# A minibinder for Paenibacillus FliT and its variants

The starting design is an 83-residue minibinder that lays two helices against the flagellar protein FliT from Paenibacillus.

Target sequence: MTTPILTKLTQAWVDDYLDLYNYAKHIGDTEWQQQIIEALSQKDMIIQNQVQEMQEKLKQDLWKMFDTVNRNMLQIYEELRKSQDIKQVEDLRKQVWELKSQRIDISRKIRRS

Starting design: SKELRYAILSKAYKVLMNPADFYLRKAASYAKSKKLSKSKRARKVKEAKEIAKTLLRMGIRFLKRRGASKEEIERVKIMIKKL

Computed backbone of the complex, before any changes:
């Protein structure tokens, strides 16, 4: 997660809780006011947990994409094994090359995440 | 980045729903109270519902801060209208 997106999430979270605090004050709910103050004092931990959850979700999604590419490649390899048509074999090899390229791109994104 | 966006919006929605749901549950409790007169029950139910509606309207602002779609915002507006 980049520093600019962390800054934006922190600002939005603080703005949300300040709006809620002002409203809790307006309606006289002192218990809720204190809960909001406590939440604001824990803001760094809450935001770090949210960033970690988002990073984990991104990584899981990248692994799902990786698995899909692998399954597609296996299907094409099976078609290659059965094919006797030179033009079909050439087309299937081009598809494998494209899938290998996608797999490399996904693998690079997984390392960076 | 659509999945990151959904995660952000889901958490913002939960921050809203806890206090709004609390006041909606208060309204339901007042409606069933045997201690309150009929007019006091109606007044307290209305007050708690109006607080919940105001929180949901604030929630539209929270969702907009994070770039929620018009469809996602409209669902919240429909919920407010049913109260």
């Amino acid at each position: 997660m980049t520093t600019p997106i962390l800054t934006k999430l922190t600002q939005a979270w603080v703005d949300d809780y300040l709006d809620l605090y002002n409203y809790a004050k307006h309606i006289g709910d002192t218990e809720w006011q204190q809960q909001i103050i406590e939440a604001l004092s824990q803001k760094d931990m809450i935001i770090q947990n949210q960033v970690q959850e988002m990073q984990e979700k991104l990584k899981q999604d990248l692994w799902k994409m990786f698995d899909t590419v692998n399954r597609n490649m296996l299907q094409i390899y099976e078609e290659l094994r059965k094919s006797q048509d030179i033009k079909q074999v050439e087309d299937l090899r081009k598809q494998v090359w494209e899938l290998k390229s996608q797999r490399i791109d996904i693998s690079r994104k997984i390392r960076r995440s | 980045s659509k999945e990151l966006r959904y995660a952000i919006l889901s958490k913002a929605y939960k921050v809203l729903m806890n206090p709004a749901d609390f006041y909606l549950r208060k309204a339901a409790s007042y409606a069933k109270s045997k201690k309150l007169s009929k007019s006091k029950r109606a007044r307290k139910v209305k007050e708690a519902k109006e607080i919940a509606k105001t929180l949901l309207r604030m929630g539209i602002r929270f969702l907009k801060r994070r770039g929620a779609s018009k469809e996602e915002i409209e669902r919240v507006k429909i919920m407010i209208k049913k109260l």

On binder helix 1, Leu4 and Ile8 rest against target Met54, Val15 meets target Tyr17, and Pro19 meets target Trp32. On helix 2, Ile51, Thr54, Leu55 and Met58 gather around target Tyr23, while binder Arg61, Arg65 and Arg66 form salt bridges with an acidic patch at target Asp16 and Asp19. All structures and outcomes here are computed, and none has been measured in an experiment.

## Trial 1: Phe62Ile

Phe62Ile ranks lower than the starting design. On binder helix 2, the phenylalanine ring covers target Asp16, Asp19 and Leu20. The shorter, branched isoleucine may fit this surface less well, though the variant has no reliable pose to confirm it.

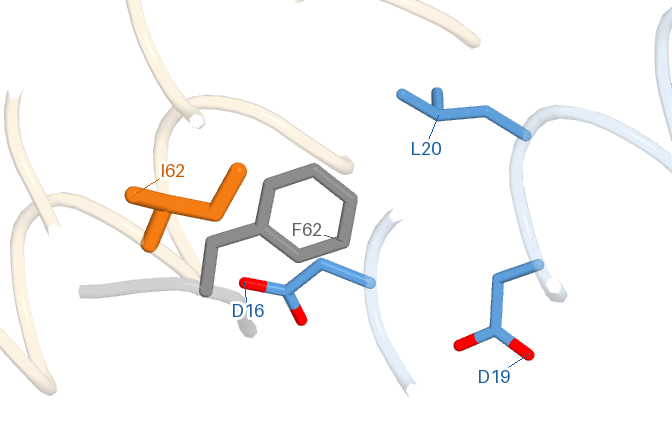
Phe62Ile beside target Asp16, Asp19 and Leu20, with the old side chain in gray, the new one in orange and target residues in blue. In every panel, a dashed line is a polar contact in that particular model; the text follows the consensus of the predictions, so the two can differ.

## Trial 2: Glu3Arg + Arg66Leu

Together, Glu3Arg + Arg66Leu are predicted to diminish binding. The first mutation removes a negative charge near target Asp61, and the second gives up a salt bridge to target Asp16. The variant's placement is uncertain, and this trial cannot separate the two effects.

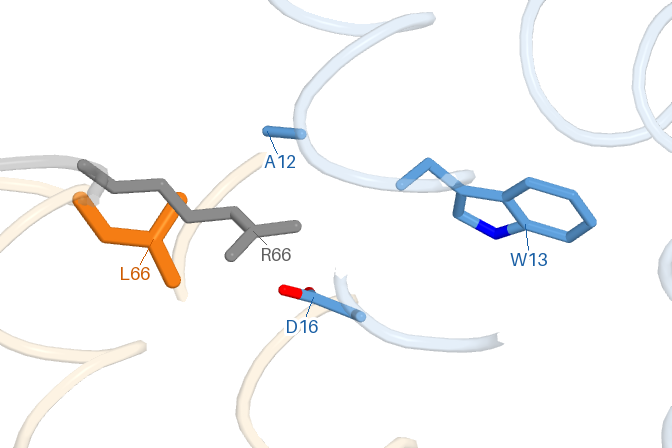
Arg66Leu, laid onto the earlier design's pose, with target Ala12, Trp13 and Asp16.

## Trial 3: Tyr23Trp

Tyr23Trp is computed to be unfavorable. Binder Tyr23, on helix 1, touches target Ile27 and hydrogen-bonds to target Asp29. Tryptophan is bulkier and lacks the hydroxyl, a plausible cause, although no dependable model of its contacts emerges.

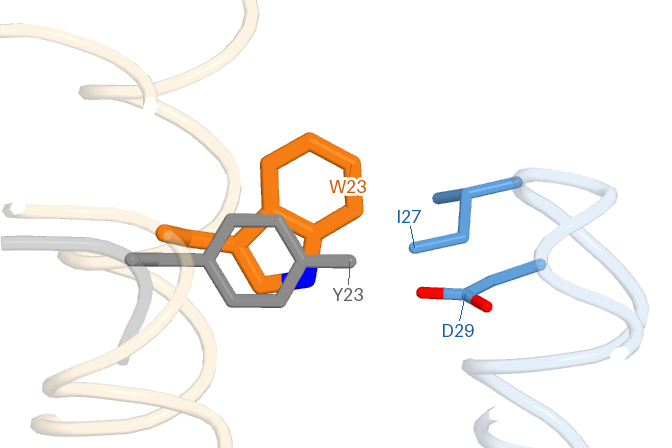
Binder Tyr23Trp with target Ile27 and Asp29.

## Trial 4: Arg65Leu

With Arg65Leu, the design is predicted to bind more weakly. The arginine lies against target Asp15 and pairs with target Asp16 and Asp19. Where leucine would sit is unclear, but it cannot supply the positive charge that seems to suit this patch.

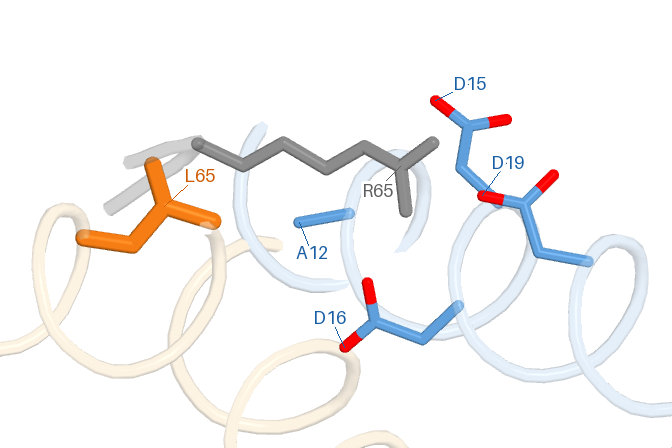
Arg65Leu, overlaid on the earlier pose, with target Ala12, Asp15, Asp16 and Asp19.

## Trial 5: Glu3Arg

On its own, Glu3Arg ranks lower, leaving the starting design as the best design so far. Binder Glu3 sits near the like-charged target Asp61, so reversing its charge might have been expected to help. The variant cannot be placed reliably, and the contacts do not explain the result.

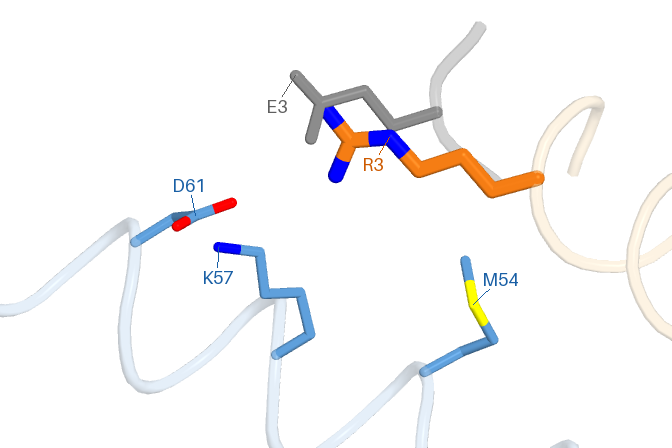
Glu3Arg near target Met54, Lys57 and Asp61.

## Trial 6: Val15Ala

Val15Ala is predicted to boost binding and is carried forward. Alanine still touches target Tyr17, but the binder shifts. Its Leu4 gains contact with target Leu9 and Val51, its Arg5 reaches target Leu9, and its Glu3 moves away from target Asp61. Binder Phe62 and Arg65 lose their packing on target Asp19 and Asp15, respectively. The smaller side chain may let helix 1 settle more comfortably.

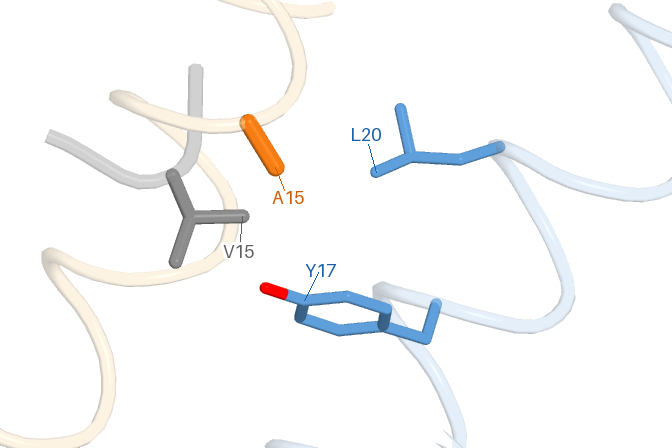
Val15Ala with target Tyr17 and Leu20.

## Trial 7: Leu4Val + Phe62Tyr

Leu4Val + Phe62Tyr ranks lower than the Val15Ala design. Binder Leu4 spans target Leu9, Val51 and Met54, whereas valine reaches only Val51. Tyr62 keeps the packing on target Asp16 and Leu20 and adds a hydrogen bond to the Asp16 backbone. Elsewhere, the backbone of binder Lys11 loses its bond to target Tyr17. Thinner packing at position 4 could be responsible, but neither mutation is tested alone.

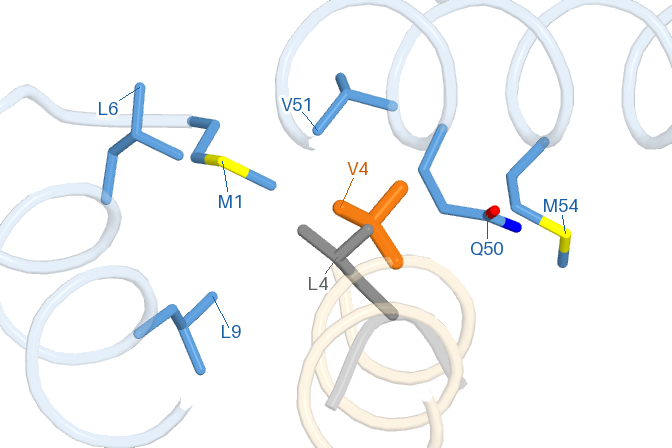
Leu4Val among target Met1, Leu6, Leu9, Gln50, Val51 and Met54.

## Trial 8: Phe62Ile

Made on the Val15Ala design, Phe62Ile is predicted to bind far more weakly. The ring that lay on target Asp16 and Leu20 is gone, and again no trustworthy pose results. Isoleucine branches at its beta carbon, next to the backbone, which may be awkward here.

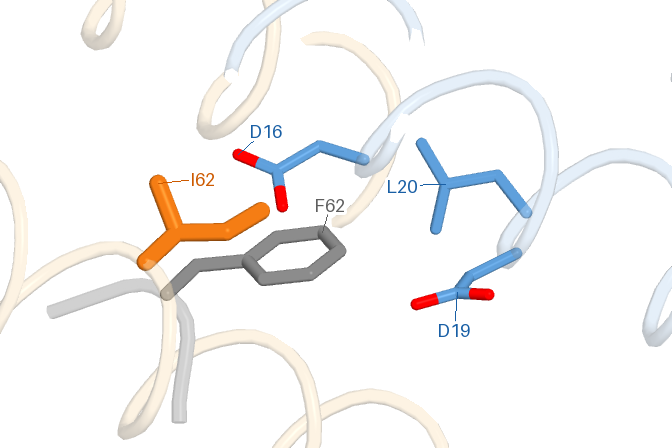
Phe62Ile facing target Asp16, Asp19 and Leu20.

## Trial 9: Leu55Pro

Leu55Pro is computed to be strongly unfavorable. The leucine nestles against target Tyr23 and Trp32. Proline lacks both its reach and its backbone NH, so it probably disturbs helix 2 as well as the packing. The bound arrangement is unresolved.

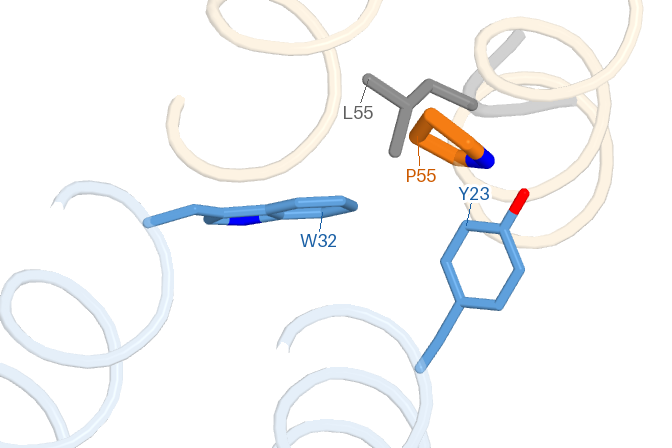
Leu55Pro with target Tyr23 and Trp32.

## Trial 10: Ala12Ile

The Ala12Ile variant ranks far lower than the best design so far. Binder Ala12 tucks its methyl group against target Asp16 and Tyr17. A beta-branched side chain may crowd this spot, though there is no credible pose in which to check.

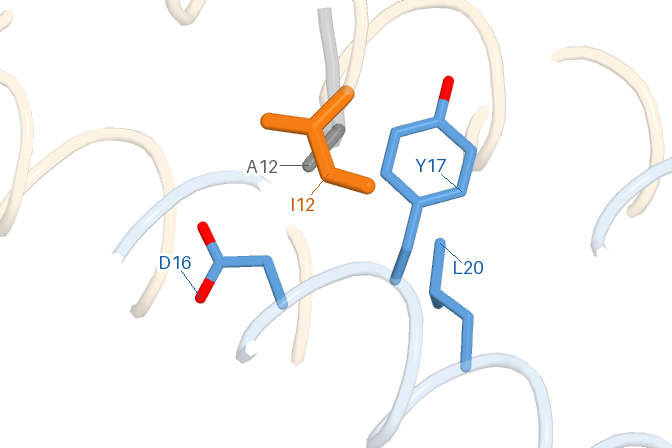
Binder Ala12Ile beside target Asp16, Tyr17 and Leu20.

## Trial 11: Ala15Phe

Ala15Phe is predicted to diminish binding sharply. Phenylalanine retains alanine's contact with target Tyr17 and extends to target Trp32, Gln35 and Ile36, while binder Ala7 picks up target Met54. These added contacts do not explain the drop. Since alanine also outranks valine, the position appears to prefer a small residue.

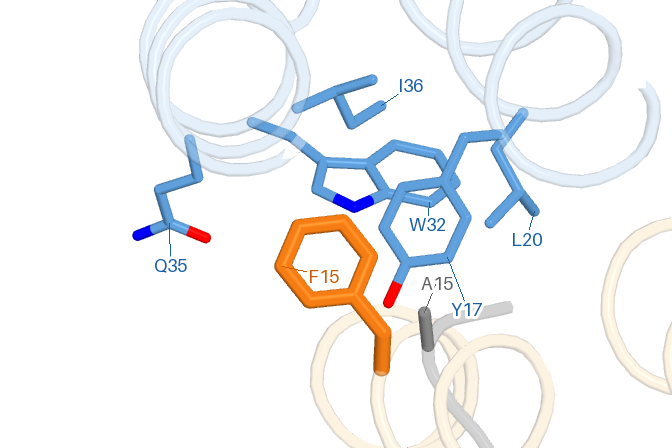
Ala15Phe among target Tyr17, Leu20, Trp32, Gln35 and Ile36.

## Trial 12: Arg65Tyr

With Arg65Tyr, the design ranks much lower. Neutral tyrosine cannot replace the arginine's salt bridge to target Asp16, and its own contacts are uncertain. Taken with Arg65Leu, this suggests that positive charge matters at this position.

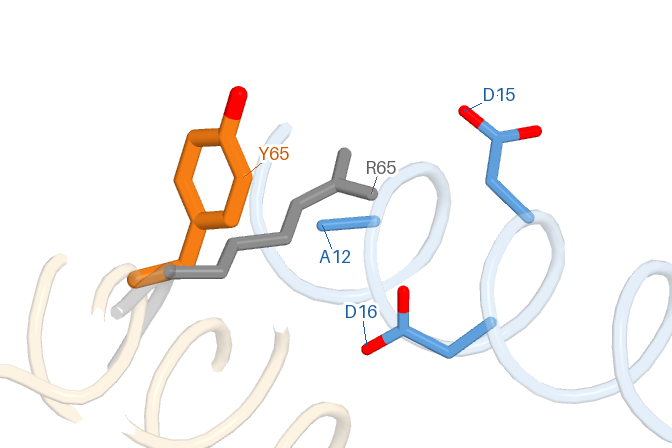
Arg65Tyr, superimposed on the earlier pose, with target Ala12, Asp15 and Asp16.

## Trial 13: Glu3Tyr + Leu16Ile

The pair Glu3Tyr + Leu16Ile is computed to be unfavorable. Where Glu3 only grazes target Met54, tyrosine lies along target Lys57, Leu58 and Asp61 and hydrogen-bonds to Asp61. Binder residue 16 touches target Leu20 either way.

The binder also moves. Its Leu4 trades target Val51 for Ile5, and its Phe62 and Arg65 gain contact with target Asp19, while its Arg5 and Ala7 part from target Leu9 and Gln50, respectively. The losses along helix 1 may outweigh the gains, but neither mutation can be singled out.

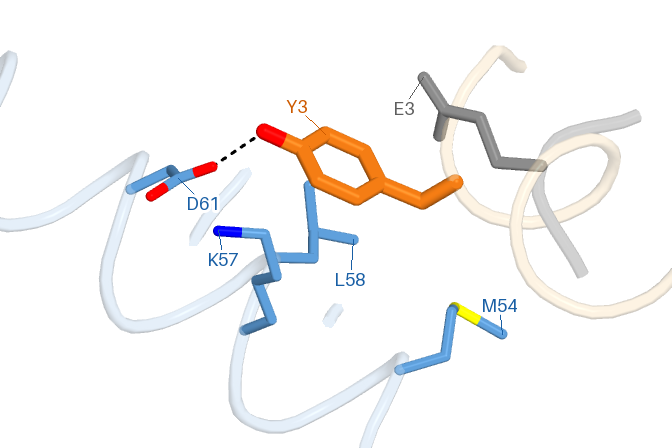
Glu3Tyr with target Met54, Lys57, Leu58 and Asp61.

## Trial 14: Tyr23Leu

A binder carrying Tyr23Leu is predicted to bind much more weakly. It gives up the ring that meets target Ile27 and the hydrogen bond to target Asp29, and it has no well-defined placement. As tryptophan also ranks lower, tyrosine's shape and hydroxyl probably suit this site.

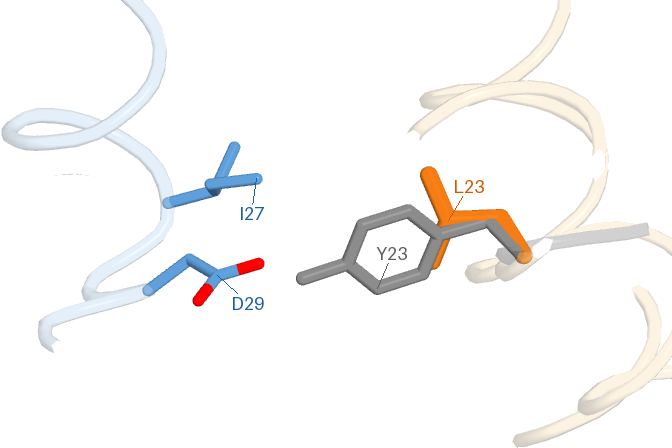
Binder Tyr23Leu, set on the earlier pose, with target Ile27 and Asp29.

## Trial 15: Lys11Asn + Pro19Arg

Lys11Asn + Pro19Arg ranks higher, and both mutations join Val15Ala in the best design so far. Like the lysine, Asn11 touches target Trp13 and hydrogen-bonds to target Gln50 and, through the backbone, Tyr17. Its packing moves from target Ile46 and Gln50 to Tyr17. Arg19 keeps proline's contact with target Trp32 and adds salt bridges to target Asp29 and Glu31.

Nearby, binder Ala7 exchanges packing on target Gln50 for a backbone hydrogen bond, and other helix 1 contacts rearrange. The new charge pairing is an appealing explanation, but the share of each mutation is unknown.

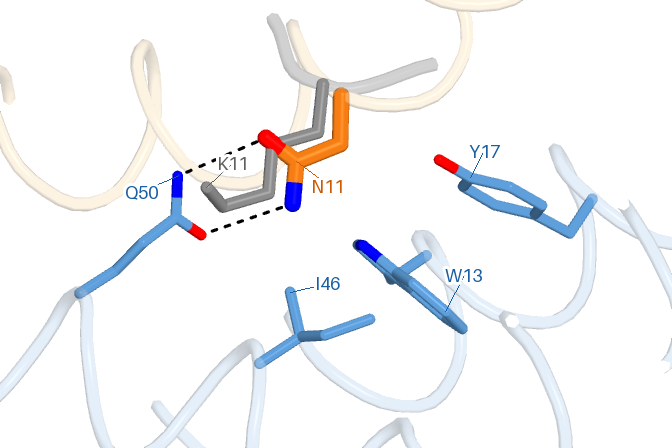
Lys11Asn among target Trp13, Tyr17, Ile46 and Gln50.

## Trial 16: Phe62Asp

Phe62Asp ranks about the same and is not kept. Packing on target Asp16 and Leu20 gives way to a negative charge near Asp16. Binder Ala12 also loses target Tyr17 and Leu20, and binder Arg65 loses a salt bridge to target Asp19. The contacts do not explain this tolerance, but a ring is evidently not essential in this background.

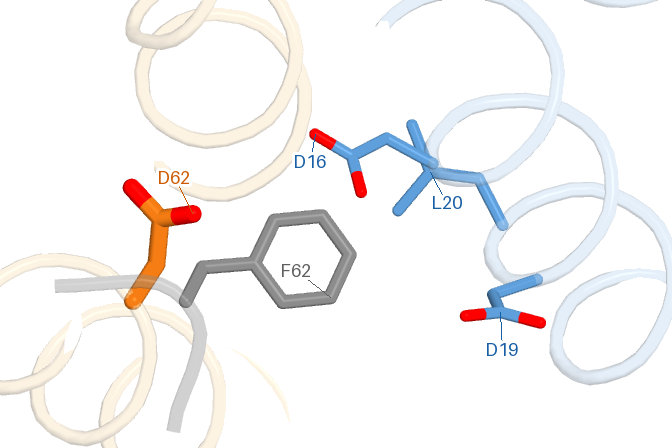
Phe62Asp beside target Asp16, Asp19 and Leu20.

## Trial 17: Ala12Leu

Predicted binding is essentially unchanged by Ala12Leu, so alanine stays. Leucine touches the same target residues, Asp16, Tyr17 and Leu20, with a mix of gains and losses elsewhere on helix 1. The contrast with isoleucine suggests that branching matters more than size, although the two were tried in different backgrounds.

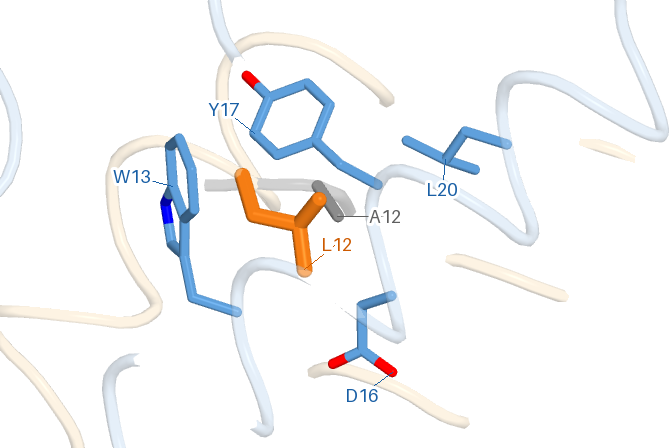
Binder Ala12Leu with target Trp13, Asp16, Tyr17 and Leu20.

## Trial 18: Ala12Pro

With Ala12Pro, the design is predicted to bind more tightly, and the mutation is kept. Proline holds on to target Asp16 and Tyr17 and swaps Leu20 for Trp13. Binder Leu4, Ala7 and Ile8 gain target Leu9, Met54 and Ile47, respectively. Binder Leu9 leaves target Leu9, and binder Asn11 loses its packing on target Trp13 and its backbone bond to target Tyr17. Proline usually disrupts helices, but here its compact ring may help seat helix 1.

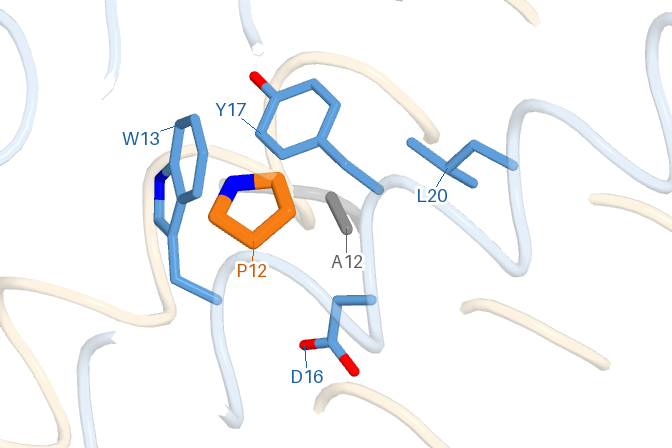
Binder Ala12Pro with target Trp13, Asp16, Tyr17 and Leu20.

## Trial 19: Glu3Gln

Glu3Gln is computed to be roughly neutral and is not adopted. Glutamate rests on target Met54, which the similarly shaped glutamine only brushes. The negative charge seems to contribute little in this pose.

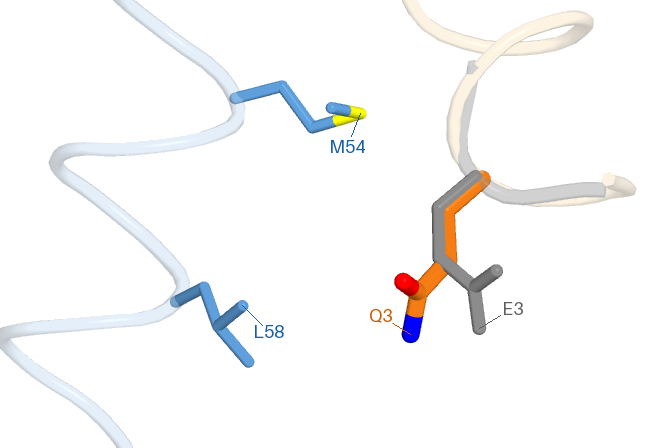
Glu3Gln near target Met54 and Leu58.

## Lys11Asn + Ala12Pro + Val15Ala + Pro19Arg

The best design overall carries these four mutations, all on helix 1. It ranks far higher than the starting design, and its interface is predicted with confidence.

Final design: SKELRYAILSNPYKALMNRADFYLRKAASYAKSKKLSKSKRARKVKEAKEIAKTLLRMGIRFLKRRGASKEEIERVKIMIKKL

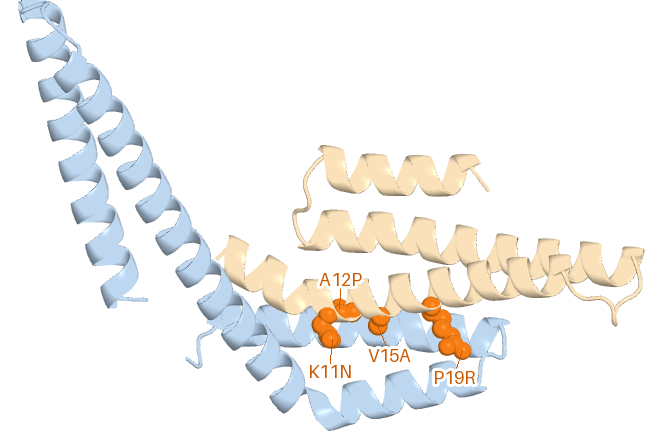
The whole final complex, with the target in pale blue, the binder in pale orange and the side chains that differ from the start as orange spheres.

## What this target wants from a binder

The predictions favor a helix 1 with a closely fitted hydrophobic face. Binder Leu4 and Ile8 between them cover target Leu9, Trp13, Ile47, Val51 and Met54. Opposite target Tyr17, compact residues rank best, with proline at binder position 12 and alanine at 15. Polar contacts flank them: binder Asn11 hydrogen-bonds to target Trp13 and Tyr17, and binder Arg19 pairs with target Asp29 and Glu31, though these two residues are supported only as a pair. Tyrosine is preferred at binder position 23, where it also bonds to target Asp29.

On helix 2, the favored design keeps hydrophobic Leu55 and Met58 against target Tyr23 and a positive Arg65 against target Asp16 and Asp19. Binder position 62 is less clear, since aspartate matches phenylalanine in one background while isoleucine ranks lower in two others.

The predictions argue against bulk at binder position 15, isoleucine at 12 or 62, proline at 55, arginine at 3, tryptophan or leucine at 23, and loss of the charge at 65. Extra contacts alone, as with phenylalanine at 15, do not ensure a higher rank.